An aspartate near the start of a helix stood out on the DUF4806 domain-containing protein of Allacma fusca, gathering hydrogen bonds from the backbone of a nanobody's CDR2 loop. Beside it lay a hydrophobic patch and an acidic stretch. All structures here were computed, so every effect on binding is a prediction rather than a measurement.

Target sequence: MEHRPNAIMDVDADDIDFELLPFNNENDLRIFAEKLASDKALRYKTVQRFESFGGRKLSLQVGAILSDLLTDELAKTFSWLGQRGNANFSQLRLQKPIYAAAKRTAKEAGVVTQIQVKEAIENWLRHARDRIEAKKKKR

Starting nanobody sequence: DVQLQASGGGSVQAGGSLRLSCVASQNISGVFYMGWYRQVPGSQRERVALIMASSTKLAGSVEGRFTISRDNAKNSIYLQMNNLKPEDSAVYYCRANFPRDYWGQGTQVTVSS

Residues are numbered sequentially along each chain, not by an antibody scheme, which makes that aspartate the target's Asp28. Each variant was built on and compared with the working design, the best binder up to that point.

The first mutation put isoleucine in place of Ser55, a CDR2 residue that rested on target Leu20 and hydrogen-bonded to Asn25 and Asp28. Predicted binding by this variant trailed that of the working design. Isoleucine kept the Leu20 contact and the backbone bond to Asp28, but lacked the hydroxyl for the other bonds, which may have contributed to the decline.

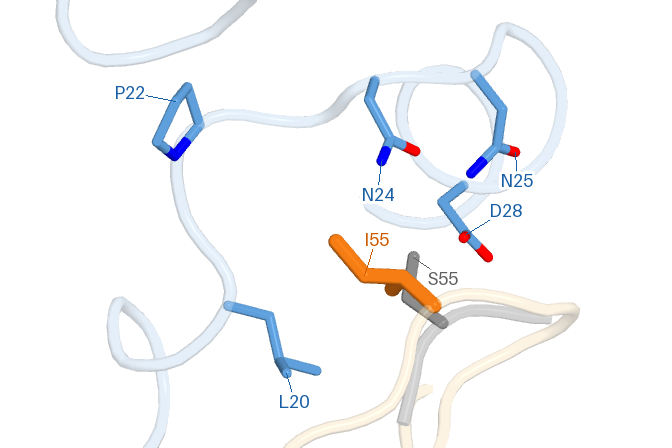
Isoleucine (orange) in place of binder Ser55 (gray), with target Leu20, Asn25 and Asp28 (blue). These views use one predicted model apiece and draw its polar contacts as dashes; the description keeps to bonds found in a majority of the models.

In CDR1, glutamate was tried in place of Tyr33, which lay against target Ile16, Asp17 and Leu20 and hydrogen-bonded to the backbone of Ile16 and Asp17. Computed binding went down sharply. The variant could not be placed reliably on the target, plausibly because a broad ring had given way to a negative charge facing an acidic surface.

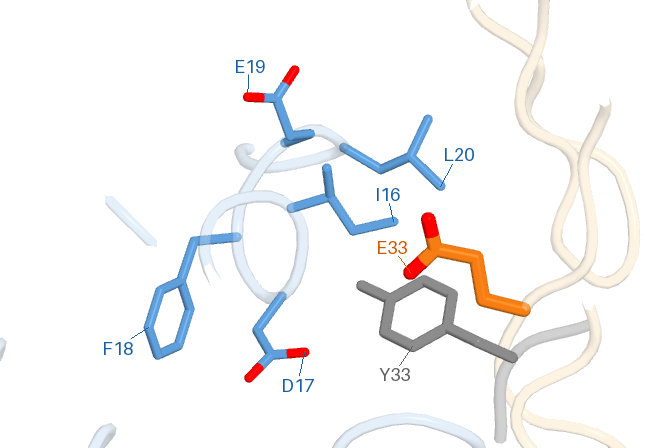
Glutamate in place of binder Tyr33, with target Ile16, Asp17 and Leu20.

Arg95, in CDR3, held target Asp14 through a salt bridge and a bond to its backbone. Applied to this binder, tyrosine in place of Arg95 was predicted to be neutral, and it was not kept. The ring settled on target Ile16, while binder Tyr37 also let go of Asp14. New packing may have offset the lost polar contacts.

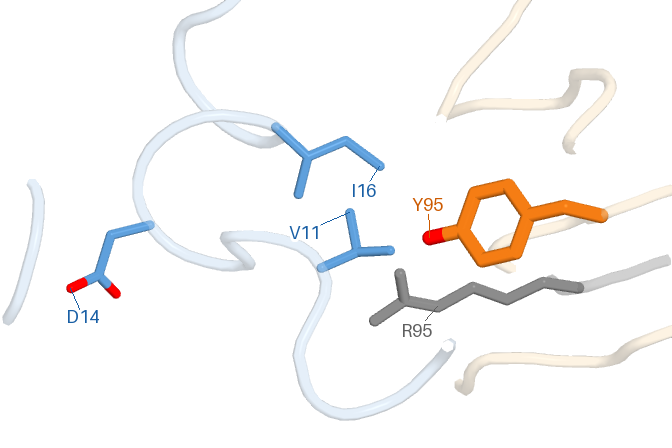
Tyrosine in place of binder Arg95, with target Val11, Asp14 and Ile16.

The binder's Phe32, in CDR1, touched Asp17, Lys35, Leu42 and the target's own Phe32. With tyrosine in place of binder Phe32, the target was expected to be held about as tightly, so phenylalanine stayed. Tyrosine bonded to the Asp17 backbone and exchanged Leu42 for target Ile31, but hydrogen bonds to target Asp14 disappeared elsewhere. Gains and losses apparently balanced.

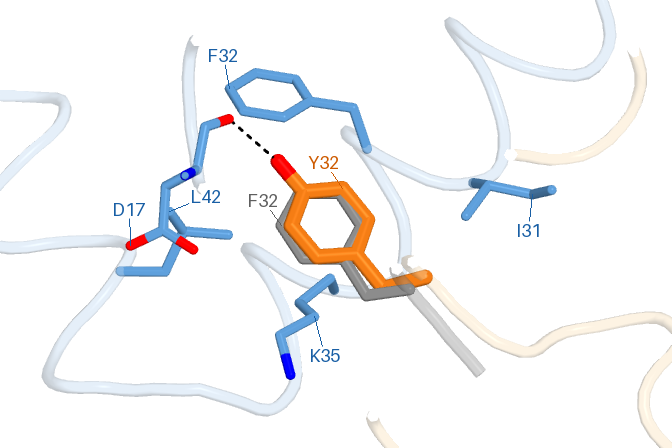
Tyrosine in place of binder Phe32, with target Asp17, Ile31, Phe32 and Lys35.

Serine in place of binder Tyr33 offered a hydroxyl without the ring that had covered target Ile16, Asp17 and Leu20. The prediction was a large setback. Serine only grazed Asp17, and the binder's neighboring Phe32 lost contact with target Leu42. Since no charge had been added, the missing bulk and reach were the likely cause.

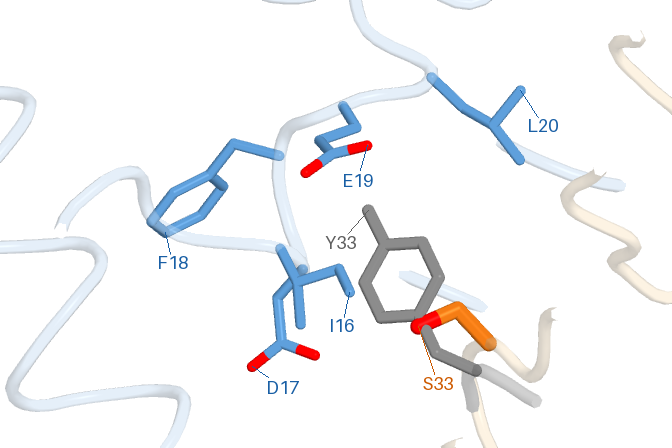
Serine in place of binder Tyr33, with target Ile16, Asp17 and Leu20.

Another variant carried histidine in place of Met52, a CDR2 side chain nestled among target Leu20, Phe23, Asp28, Ile31 and Phe32. The computed outcome was a steep decline. Histidine no longer reached Ile31 or Phe32, and framework contacts moved from target Asp14 to Asp12. A rigid, polar ring probably filled this largely hydrophobic patch less well than flexible methionine.

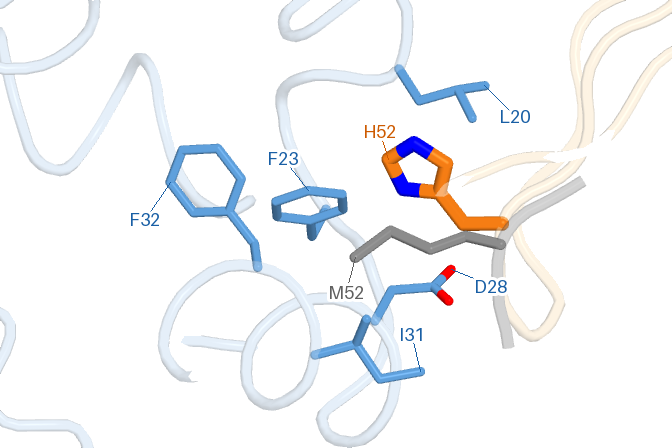
Histidine in place of binder Met52, with target Leu20, Phe23, Ile31 and Phe32.

Isoleucine in place of binder Phe32 set a branched chain where the ring had met target Asp17, Phe32, Lys35 and Leu42. Modeled binding fell short of the working design's. Isoleucine touched only target Ile31 and Lys35, suggesting that hydrophobicity alone could not replace the span of an aromatic ring.

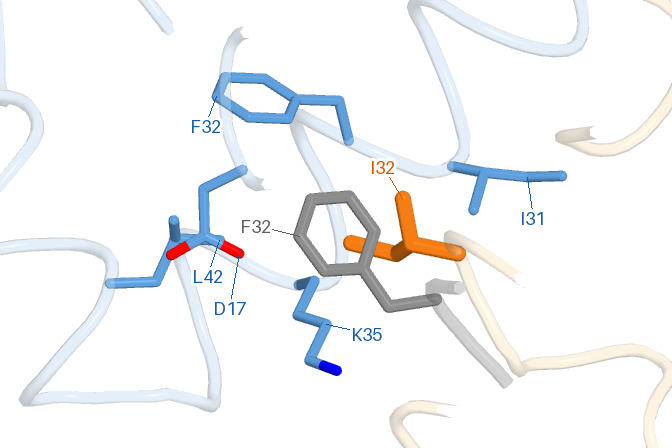
Isoleucine in place of binder Phe32, with target Ile31, Phe32, Lys35 and Leu42.

Aspartate in place of binder Arg95 reversed the charge that had paired with target Asp14. Predicted binding went down. The aspartate found no lasting partner, the nanobody shifted, and its Tyr37 and Arg47 both lost Asp14. Because uncharged tyrosine had been tolerated here, repulsion from the acidic stretch seemed a likelier cause than loss of the arginine alone.

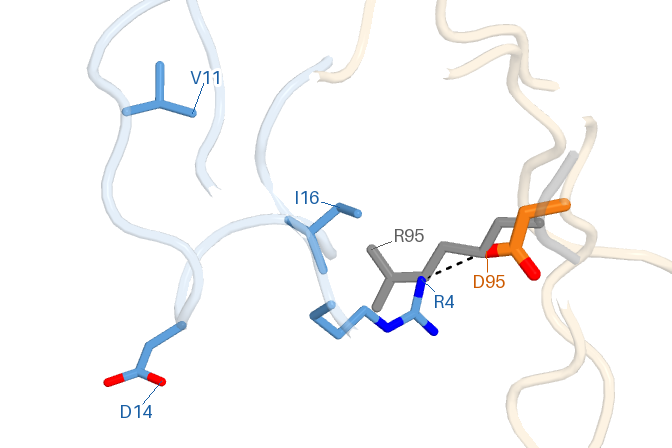
Aspartate in place of binder Arg95, with target Arg4, Val11, Asp14 and Ile16.

Tryptophan in place of binder Tyr33 enlarged the ring facing target Ile16, Asp17 and Leu20. This mutation was predicted to benefit binding, and it entered the working design. The indole lay on Ile16 and hydrogen-bonded to Asp17, giving up Leu20 and the tyrosine's bonds to the backbone. In the framework, Tyr37 moved from target Asp14 to Asp12, which also gained a salt bridge from Arg47. A large aromatic appeared to suit the position, although this rearrangement may have shared in the gain.

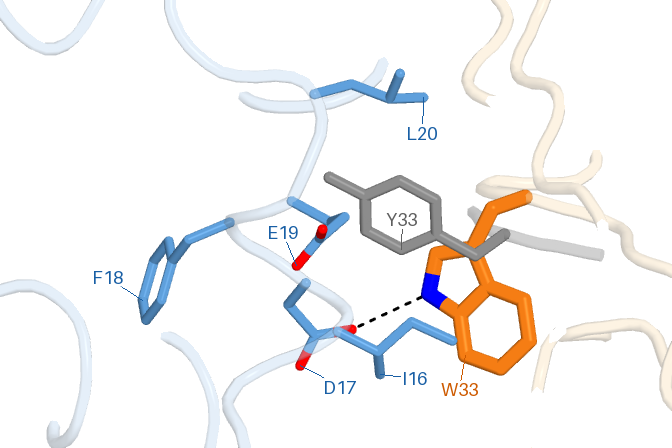
Tryptophan in place of binder Tyr33, with target Ile16, Asp17 and Leu20.

Ala53, in CDR2, engaged target Asp28 through its backbone alone. With serine in place of Ala53, the expected grip was about equal, and the mutation was set aside. The hydroxyl added bonds to target Asn27 and Asp28, but binder Ser54 lost its backbone bond to Asp28. Such additions may only have repaid that loss and the cost of shedding water.

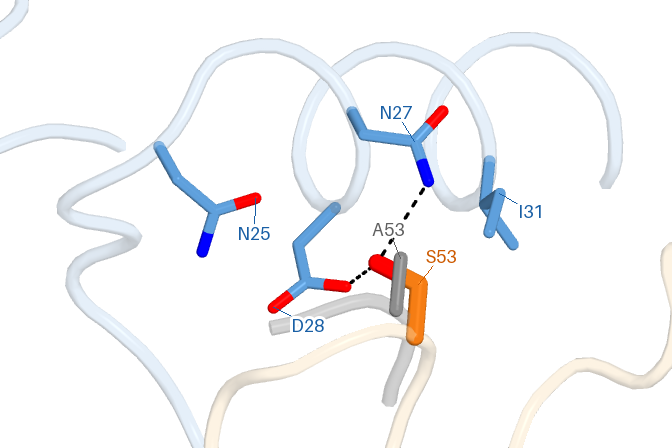
Serine in place of binder Ala53, with target Asn25, Asn27 and Asp28.

Lys57, also in CDR2, lay along target Glu19 and formed a salt bridge with it. Histidine in place of Lys57 was a predicted setback. Shorter and mostly uncharged, histidine merely brushed target Glu19 and Leu20, so the broken ion pair was the probable explanation.

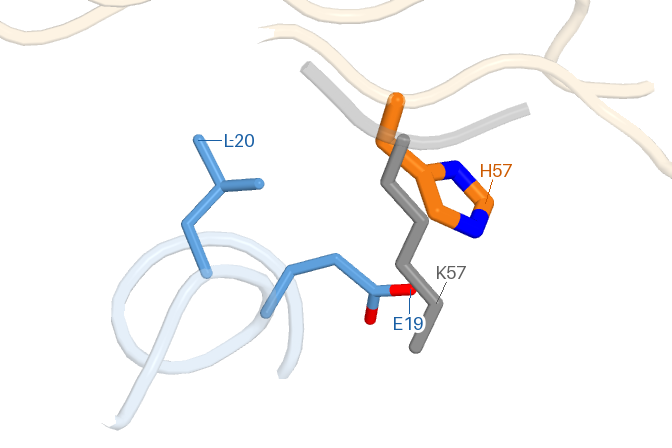
Histidine in place of binder Lys57, with target Glu19 and Leu20.

The binder next received aspartate in place of Ser55, whose hydroxyl bonded to target Asn25 and Asp28 beside Leu20. The modeled result was a decline in binding. Aspartate stayed on Leu20 and bonded to target Asn24, but lost the serine's hydrogen bonds. Its carboxylate sat close to that of Asp28, presumably repelling it.

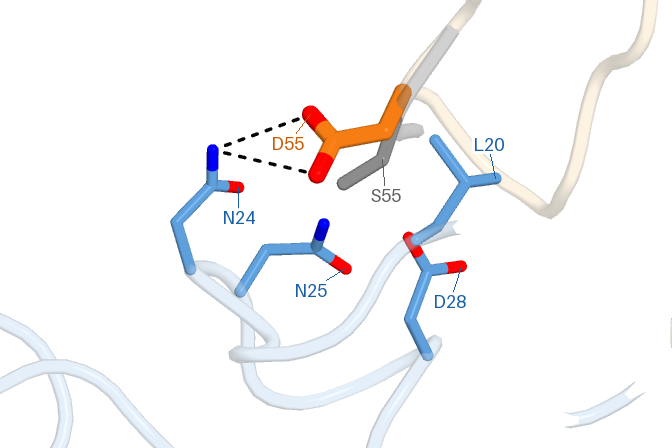
Aspartate in place of binder Ser55, with target Leu20, Asn24, Asn25 and Asp28.

Threonine in place of binder Ser55 added a methyl group beside the hydroxyl that served target Asn25 and Asp28. Computed binding lagged behind that of the working design. All of the serine's contacts survived, so they did not explain the result. The branch may have been awkward in this turn.

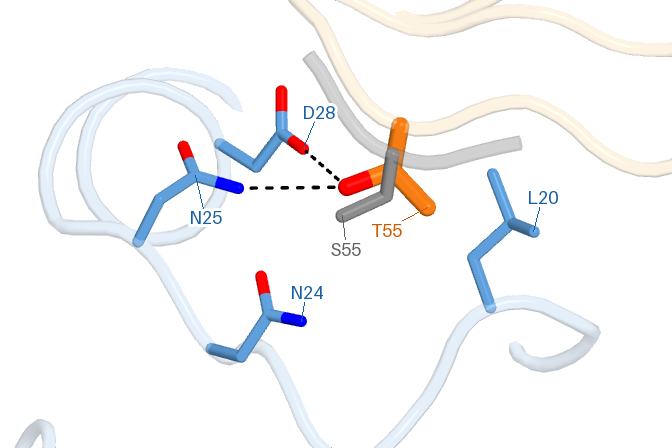
Threonine in place of binder Ser55, with target Leu20, Asn25 and Asp28.

Asparagine in place of binder Ser55 presented an amide to the same target residues, Leu20, Asn25 and Asp28. Predicted binding dropped. The side-chain bond to Asp28 was lost, while the position's other contacts remained. Taken together, the variants here suggested a preference for a small, unbranched side chain with a hydroxyl.

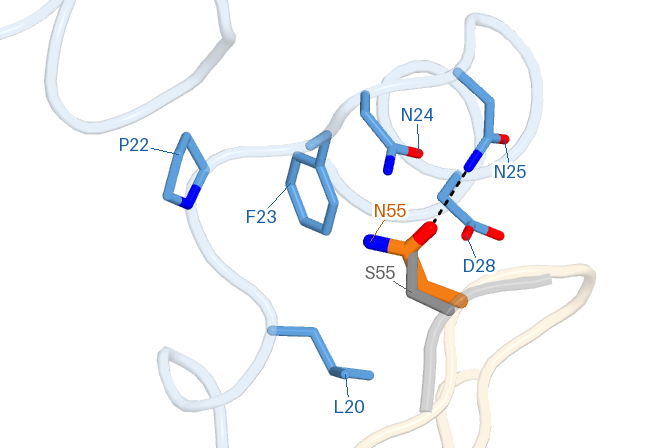
Asparagine in place of binder Ser55, with target Leu20, Asn25 and Asp28.

The adjacent CDR2 residue, Ser54, held target Asp28 through its backbone. Glycine in place of Ser54 was predicted to be beneficial, and it joined Trp33 in the working design. The backbone now bonded to target Asn25 as well as Asp28. Glycine allows backbone angles that strain other residues, which may have let the turn fit more closely.

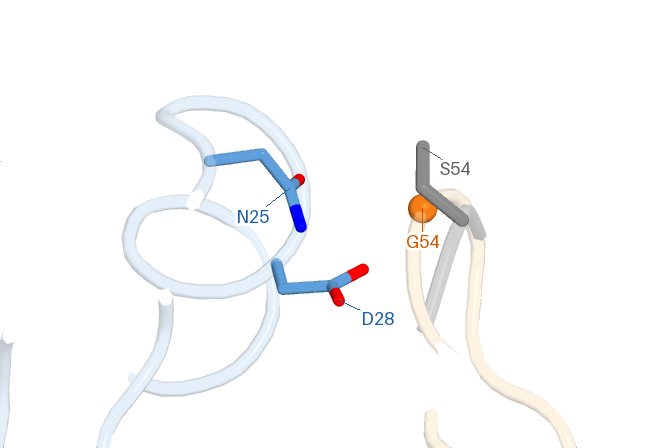
Glycine in place of binder Ser54, with target Asn25 and Asp28.

In CDR3, the backbone of Pro99 accepted a hydrogen bond from target Lys35. With aspartate in place of Pro99, the target was expected to be held more tightly, and the mutation was kept. The aspartate made only glancing contact with Lys35, while binder Met52 gained contact with target Ile31. These contacts did not clearly explain the gain, though attraction to the lysine or a freer loop might have contributed.

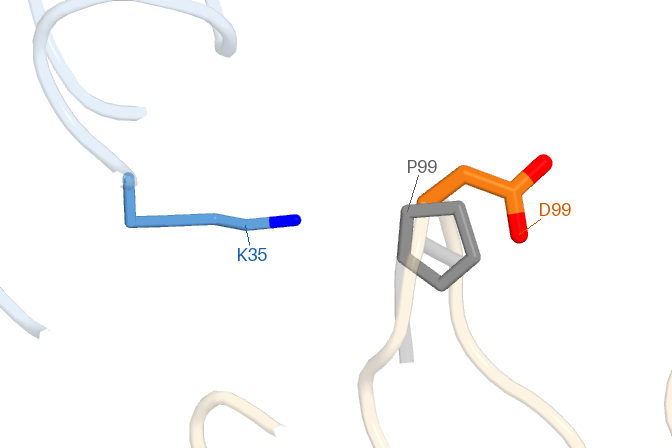
Aspartate in place of binder Pro99, with target Lys35.

The best design overall combined tryptophan in place of Tyr33, glycine in place of Ser54 and aspartate in place of Pro99. Its interface was modeled with confidence, and its predicted binding far surpassed that of the starting nanobody.

Final nanobody sequence: DVQLQASGGGSVQAGGSLRLSCVASQNISGVFWMGWYRQVPGSQRERVALIMAGSTKLAGSVEGRFTISRDNAKNSIYLQMNNLKPEDSAVYYCRANFDRDYWGQGTQVTVSS

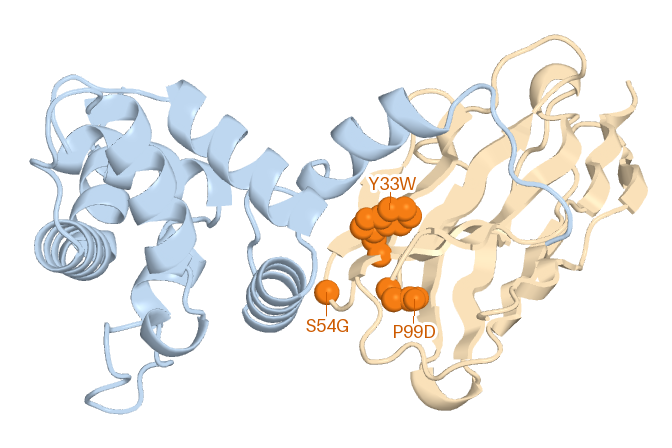
The final complex, with the target in pale blue, the binder in pale orange and the mutated side chains as orange spheres.

Against this target, the predictions favored aromatic rings in CDR1: phenylalanine or tyrosine at position 32, and tryptophan at 33 against target Ile16 and Asp17. In CDR2 they favored flexible Met52 on the hydrophobic patch, with compact Gly54 and Ser55 bonding to target Asn25 and Asp28. Positive charge complemented the acidic stretch, where binder Arg47, Lys57 and Arg95 ended up paired with target Asp12 or Glu19, although tyrosine was tolerated at 95. Near target Lys35, which binder Asn97 and Phe98 held by hydrogen bonds, aspartate was preferred to proline at 99. The predictions argued against nonaromatic residues at binder positions 32 and 33, histidine at 52 or 57, side chains larger than serine at 55, and negative charge at 33, 55 or 95.